# Substitutions in a minibinder against a Glomeraceae ubiquitin-like domain-containing protein

A cysteine in a loop, among valine, isoleucine and leucine side chains, marked the binding site on this target, a ubiquitin-like domain-containing protein from Glomeraceae.

Target sequence, possibly a single domain of the protein: MANITLNCVIIPTGGFIGIPINDVNLTVTIPLGNTVRNLHTQIQQQLPQQFRNVPFYLRALRPGLVNYVAMRQGGLISDYFDGNPTAGVCHVLIEHDVYGYYD

Starting minibinder, 84 residues long: MKELLEEFLKALKENHKEAYEVLKKATKKFMKKRNKGEATEEEIDEFIKTLGEALIAFNSVVPSLEDQLKFVALLSDIVKEILK

Structure prediction before any mutation:
Amino acid sequence: MANITLNCVIIPTGGFIGIPINDVNLTVTIPLGNTVRNLHTQIQQQLPQQFRNVPFYLRALRPGLVNYVAMRQGGLISDYFDGNPTAGVCHVLIEHDVYGYYD
Amino acid sequence: MKELLEEFLKALKENHKEAYEVLKKATKKFMKKRNKGEATEEEIDEFIKTLGEALIAFNSVVPSLEDQLKFVALLSDIVKEILK
Repeated sequence: MANITLNCVIIPTGGFIGIPINDVNLTVTIPLGNTVRNLHTQIQQQLPQQFRNVPFYLRALRPGLVNYVAMRQGGLISDYFDGNPTAGVCHVLIEHDVYGYYD
Repeated sequence: MKELLEEFLKALKENHKEAYEVLKKATKKFMKKRNKGEATEEEIDEFIKTLGEALIAFNSVVPSLEDQLKFVALLSDIVKEILK
């Protein structure tokens, strides 16, 4: 089973205000066949303790375009990333889910 | 805080002109109210959301994670000053 490594960046607004800057960049390695829910759980486990209860959603960034796509919890990671993503770029944005619409 | 906002706006202008124009107008409006002591909690929250949108716009067109994280750090500093 192939793994993918994703650079995730927290937007320090809403419930993430005050997060230490050293904690806004998370690197997650996860099997391509995992769900977005699995990715969400791994991200949550890497958050500093005081931010673990902040509800959040994820967006996949497409390189070279202003076109980021909400990642559906029941979707597969492979629905959003089709191989080894480009090194040194942000792949996933993490945003506080202010309205609680996250599944 | 003014110096941080100017740095944020300069970087945005160089990388995303449309987002820069939106944020520039919002910053002028917000700072006018804040300087008079008239910014409400809702107006503060709205401006912070606008800053976040500008950060997202910057990150969507700038490919370097290093540059993106520098801009995230700048946003974090600005928000801390606003809420001080």

Every structure and effect described here came from computational prediction, with nothing measured in a laboratory.

The binder initially met the target through two helices. Helix 3 lay against target Ile11, Thr13, Val66, Tyr68 and Leu93. Helix 4 ran from the target's cysteine, Cys90, past Val9 and Pro12 to Ile17. Each design added a pair of substitutions to the running best, and the pair was kept only if it came out ahead.

## Asn59Ile and Val72Ala

Asn59Ile in helix 3 and Val72Ala in helix 4 were together predicted to improve binding. Binder Asn59 had only grazed target Val9 and Leu93, whereas isoleucine packed against both and against Cys90. Ala72 sat more lightly on target Pro12 and Val24 than valine had, and binder Gln68 gained a hydrogen bond to the backbone of target Cys90.

A nonpolar side chain plausibly suited the hydrophobic patch better than an amide, though neither substitution was tested alone. This design became the running best.

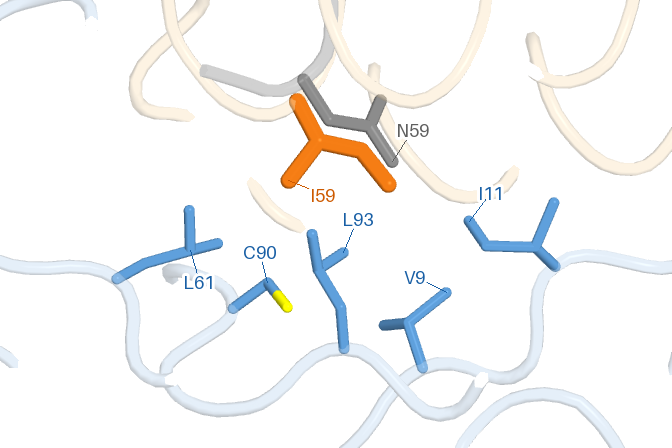
Asn59Ile beside target Val9, Cys90 and Leu93, with the old side chain gray, the new one orange and target residues blue. Throughout, dashed lines are the polar contacts of just the one model drawn; the description keeps to bonds found in a majority of the models.

## Ser60Glu and Ser64Ile

The design combining Ser60Glu in helix 3 with Ser64Ile in the following loop came out behind in the prediction. Glu60 rested on target Tyr68, replacing serine's light contacts with that residue and its surroundings. Ile64 still skimmed target Gly88 but no longer Val89. Binder Gln68 lost its hydrogen bond, which may have outweighed the added packing.

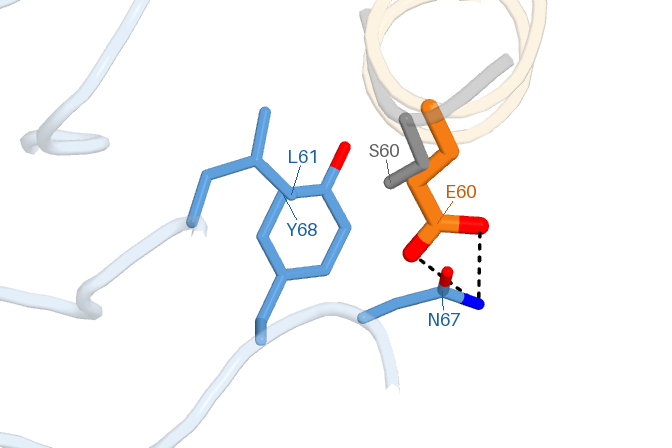
Ser60Glu with target Leu61, Asn67 and Tyr68.

## Ile56Val and Leu69Lys

With Ile56Val in helix 3 and Leu69Lys in helix 4, predicted affinity decreased sharply. Binder Ile56 had packed against target Ile11 and Leu93, and binder Leu69 against target Val9 and Asn25. The new complex could not be modelled reliably, but shortening one hydrophobic side chain and charging another may have loosened both helices.

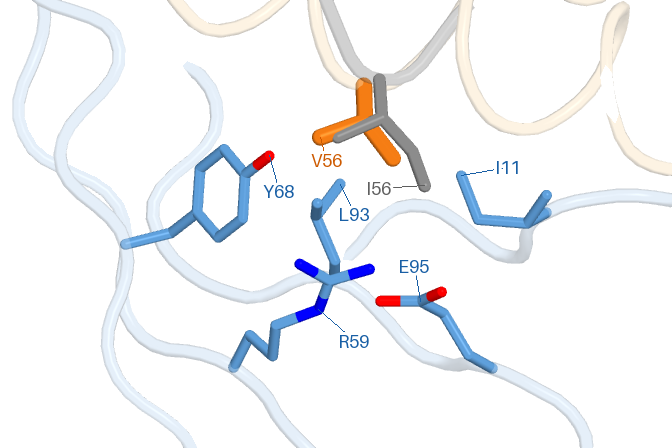
Ile56Val with target Ile11, Tyr68 and Leu93.

## Gly52Ala and Leu65Trp

Gly52Ala in helix 3 and Leu65Trp in helix 4 were expected to reduce affinity greatly. Binder Gly52 had brushed target Ile11 and Thr13. Binder Leu65 had nestled among target Asn7, Gly88, Val89 and Cys90, forming a backbone-to-backbone hydrogen bond with Gly88. No dependable arrangement emerged, perhaps because the broad indole ring fitted that niche poorly.

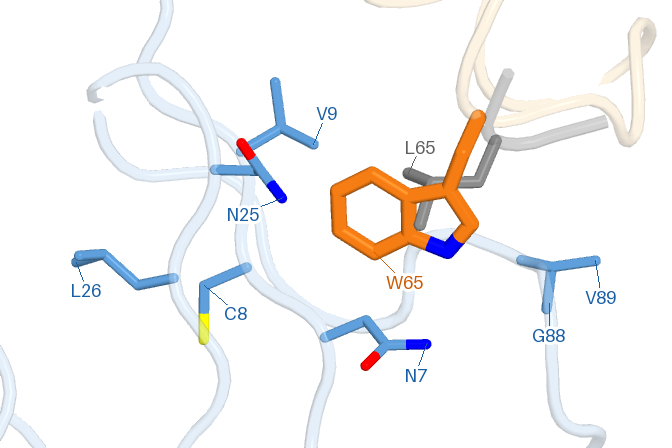
Leu65Trp with target Asn7, Asn25, Gly88 and Val89.

## Ala72Met and Ala73Gly

Two neighbouring substitutions in helix 4, Ala72Met and Ala73Gly, were predicted to impair binding severely. Binder Ala72 had lightly touched target Pro12, Ile21 and Val24, while Ala73 leaned on that same isoleucine. The binder's placement became uncertain. Methionine may have crowded the site, and glycine, lacking a methyl group, may have weakened both the packing and the helix.

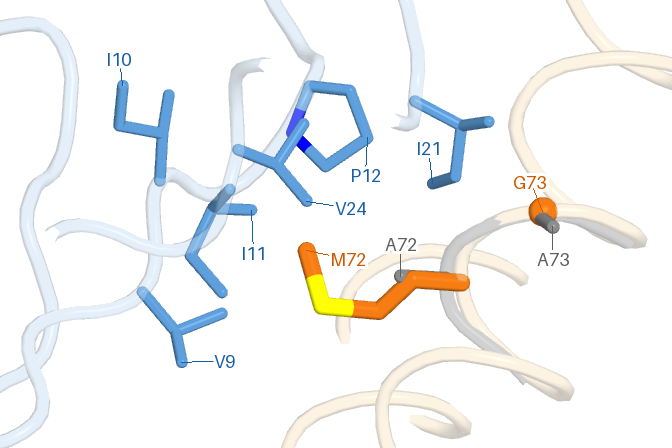
Ala72Met and Ala73Gly with target Pro12, Ile21 and Val24.

## Ile59Leu and Ser64Asp

Pairing Ile59Leu with Ser64Asp put the design far behind in the prediction. Leu59 held on to target Leu93 but gave up Val9 and Cys90, and Asp64 grazed only target Gly88. Binder Leu65 lost its packing against target Asn7, while binder Ser76 replaced Leu75 against target Pro12. Leucine and isoleucine are the same size, so branching may have mattered at position 59.

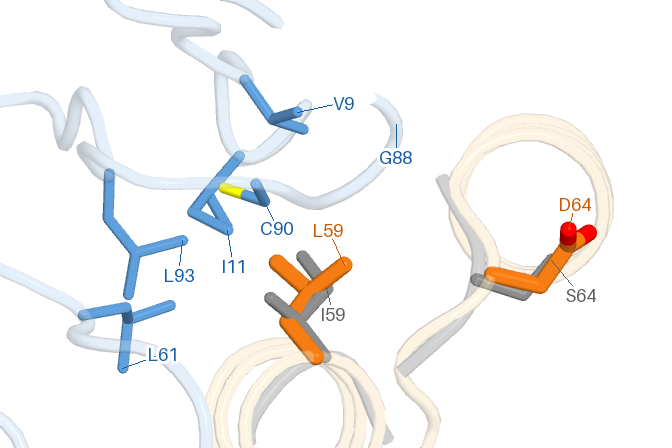
Ile59Leu and Ser64Asp with target Val9, Gly88, Cys90 and Leu93.

## Gly52Met and Leu83Lys

After Gly52Met in helix 3 and Leu83Lys near the end of helix 4, predicted affinity decreased steeply. Met52 pressed against target Ile11 and Thr13, but Lys83 scarcely reached target Ile17, where leucine had packed. Binder Ile48, Leu69 and Leu75 lost their packing against target Thr13, Val9 and Pro12, respectively. Added bulk at position 52 may have bought local contact by wedging other regions apart.

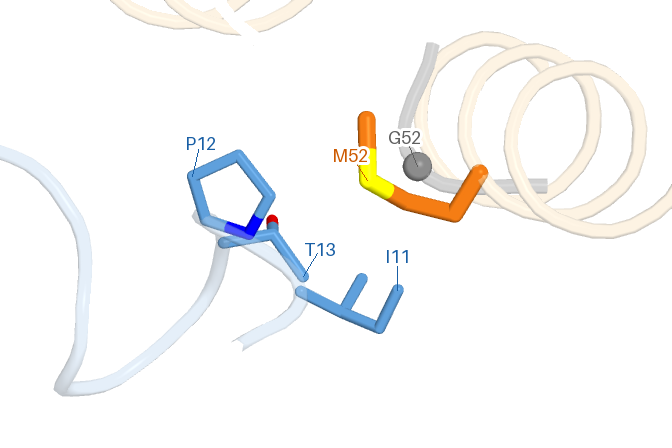
Gly52Met with target Ile11, Pro12 and Thr13.

## Leu65His and Leu75Met

Leu65His and Leu75Met, both in helix 4, were predicted to impair binding heavily. The first leucine had occupied the niche beside target Cys90, and the second had lain on target Pro12. A flat, polar histidine probably suited the niche less well, although the new structure was too uncertain to show this.

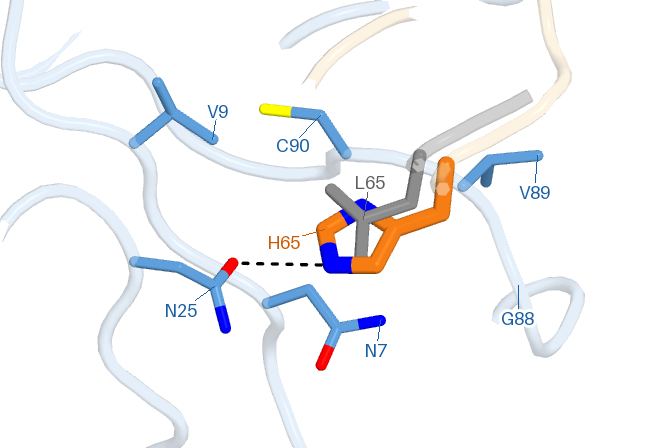
Leu65His with target Asn7, Gly88, Val89 and Cys90.

## Ile59Thr and Leu65Ala

The design carrying Ile59Thr and Leu65Ala came out far behind in the prediction and had no well-defined position on the target. Both original side chains had packed against target Cys90. Smaller replacements, one of them polar, presumably left too little hydrophobic surface to cover that region.

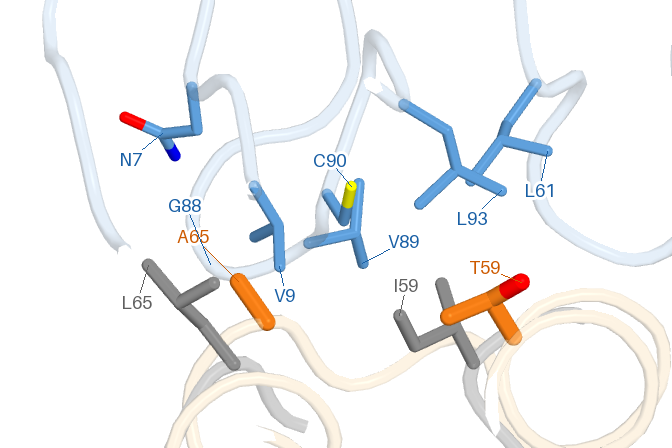
Leu65Ala and Ile59Thr with target Asn7, Val9, Cys90 and Leu93.

## Ile59Arg and Ala72Tyr

Introducing Ile59Arg and Ala72Tyr was expected to reduce affinity drastically, and no trustworthy complex resulted. Arginine would have brought a charge to the patch formed by target Val9, Cys90 and Leu93. Tyrosine would have needed much more room than alanine beside target Pro12 and Val24. Either could have disrupted the fit.

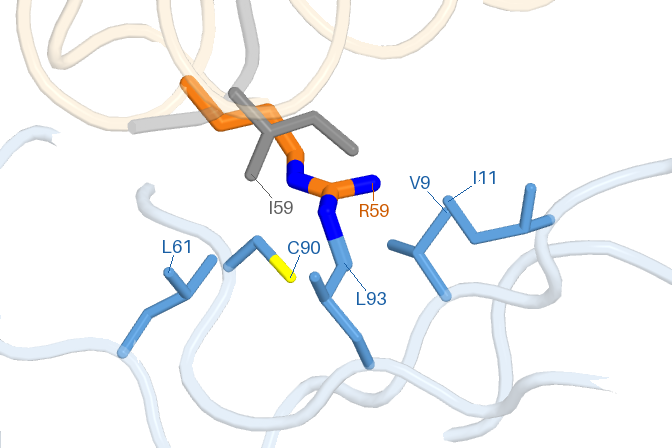
Ile59Arg with target Val9, Cys90 and Leu93.

## Leu55Val and Ile56Leu

With Leu55Val and Ile56Leu in helix 3, predicted affinity decreased greatly. Both original residues had packed against target Ile11, and Ile56 also against target Leu93. The new contacts could not be established. Since both replacements remained hydrophobic, the result suggested that side-chain length or branching mattered here.

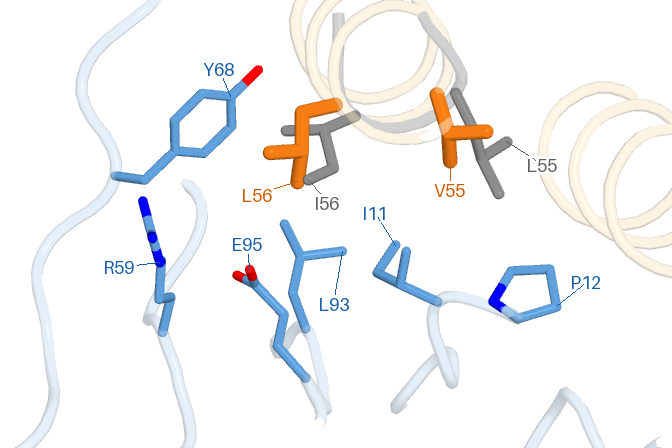
Ile56Leu and Leu55Val with target Ile11, Pro12, Tyr68 and Leu93.

## Val61Arg and Ser64Pro

Val61Arg in helix 3 and Ser64Pro in the loop were predicted to impair binding markedly. Neither residue at position 61 made steady contact, and Pro64 only skimmed target Gly88. Binder Ile59 and Val62 gained packing against target Leu61 and Val89, respectively. However, binder Gln68 traded its hydrogen bond to target Cys90 for packing, and binder Leu69 came off target Val9. Proline's rigidity may have reshaped the loop and shifted helix 4.

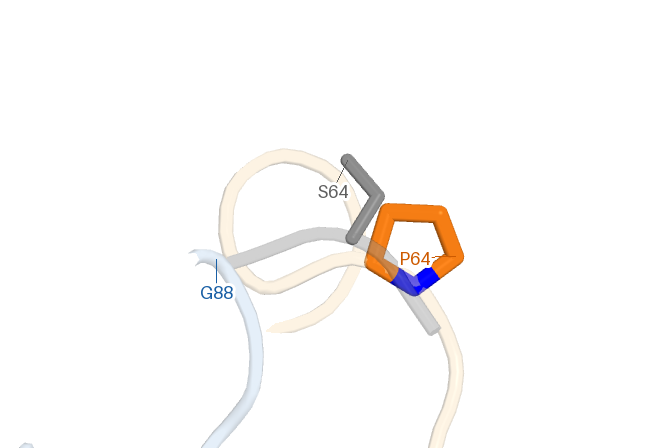
Ser64Pro with target Gly88.

## Ile59Tyr and Val61Ile

Combining Ile59Tyr with Val61Ile left the design far behind in the prediction, without a reliable bound structure. Binder Val61 had made no lasting contact, so tyrosine was the likelier cause. Its ring may have been unable to reproduce isoleucine's fit against target Val9, Cys90 and Leu93.

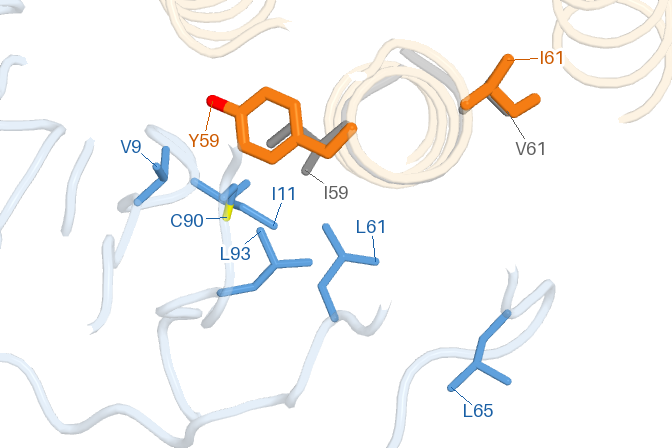
Ile59Tyr and Val61Ile with target Val9, Leu61, Cys90 and Leu93.

## Leu65Asn and Leu69Lys

Leu65Asn and Leu69Lys were expected to reduce affinity severely. The leucines, a helical turn apart, had covered target residues including Cys90 and Val9. Exchanging them for an amide and a charged side chain probably stripped this stretch of its hydrophobic grip, though the binder could not be placed with confidence.

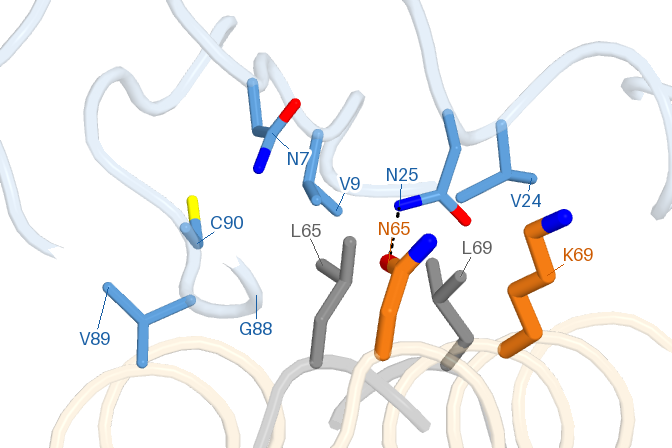
Leu65Asn and Leu69Lys with target Asn7, Val9, Asn25 and Cys90.

## Pro63Glu and Leu75Val

With Pro63Glu in the loop and Leu75Val in helix 4, predicted affinity increased. Glu63 brushed target Gly88 and Val89, as proline had. Val75 touched target Pro12 more lightly than leucine, while binder Ser76 gained packing there. A similar exchange had accompanied Ile59Leu and Ser64Asp, so the contacts did not clearly explain the gain. Both new substitutions were carried into the running best.

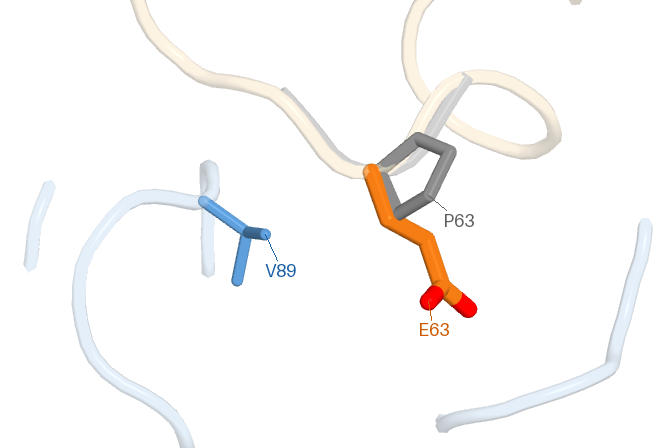
Pro63Glu with target Val89.

## Ser60Val and Ser64Asp

Ser60Val and Ser64Asp left predicted affinity about unchanged, and neither was kept. Val60 added packing against target Val66 while retaining Tyr68, and Asp64 preserved serine's faint contacts with target Gly88 and Val89. Aspartate's apparent tolerance here hinted that Ile59Leu had been the more damaging member of that earlier pair.

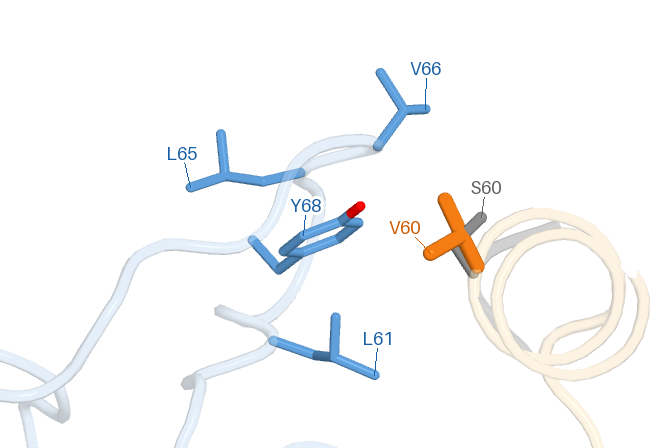
Ser60Val with target Leu61, Val66 and Tyr68.

## Leu65Met and Ala72Glu

The design with Leu65Met and Ala72Glu came out far behind in the prediction. Met65 only grazed target Asn25 and Gly88, losing leucine's close packing and backbone hydrogen bond. Glu72 pressed against target Pro12 and Val24, while binder Leu69 lost its hold on target Val9 and Asn25. A poorly filled niche, a charge against nonpolar residues, or both may have unseated this part of helix 4.

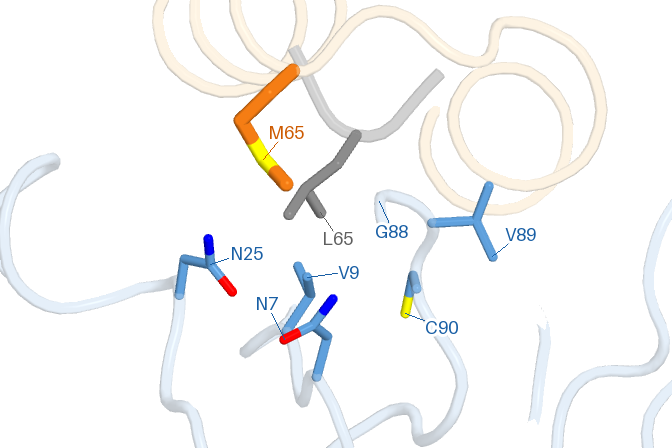
Leu65Met with target Asn7, Asn25, Gly88 and Cys90.

## The overall best design

The best design carried Asn59Ile, Pro63Glu, Val72Ala and Leu75Val. It was predicted to bind better than the starting minibinder, and its interface was modelled with confidence.

Final sequence: MKELLEEFLKALKENHKEAYEVLKKATKKFMKKRNKGEATEEEIDEFIKTLGEALIAFISVVESLEDQLKFAALVSDIVKEILK

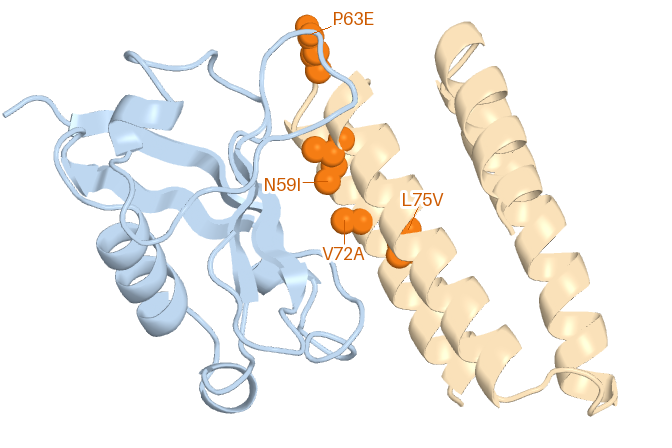
The final complex, with the target pale blue, the binder pale orange and side chains that differ from the start as orange spheres.

## What this target wanted from a binder

The predictions favored closely fitted aliphatic side chains around target Cys90, although paired substitutions left each single-position preference an inference. Binder Ile59 covered target Cys90 and Leu93, and binder Leu65 filled the niche beside target Gly88, hydrogen bonding to its backbone. Every design replacing either fell far behind. Binder Gln68 supplied an amide to bond with the backbone of target Cys90, and binder Leu69 covered target Val9 and Asn25.

Farther along, the favored design kept Leu55 and Ile56 on target Ile11, Ile48 on target Thr13, and Val79 and Leu83 on target Ile17. Small residues suited binder positions 52, 72 and 73, while glutamate at 63 and valine at 75 were favored as a pair.

The predictions argued against charges on the hydrophobic patches, aromatic or polar side chains at binder positions 59 and 65, and bulk at 52 or 72. Even conservative swaps in the central interface fared poorly, and extra contacts brought no predicted benefit when the Gln68 hydrogen bond or Leu69's packing was lost.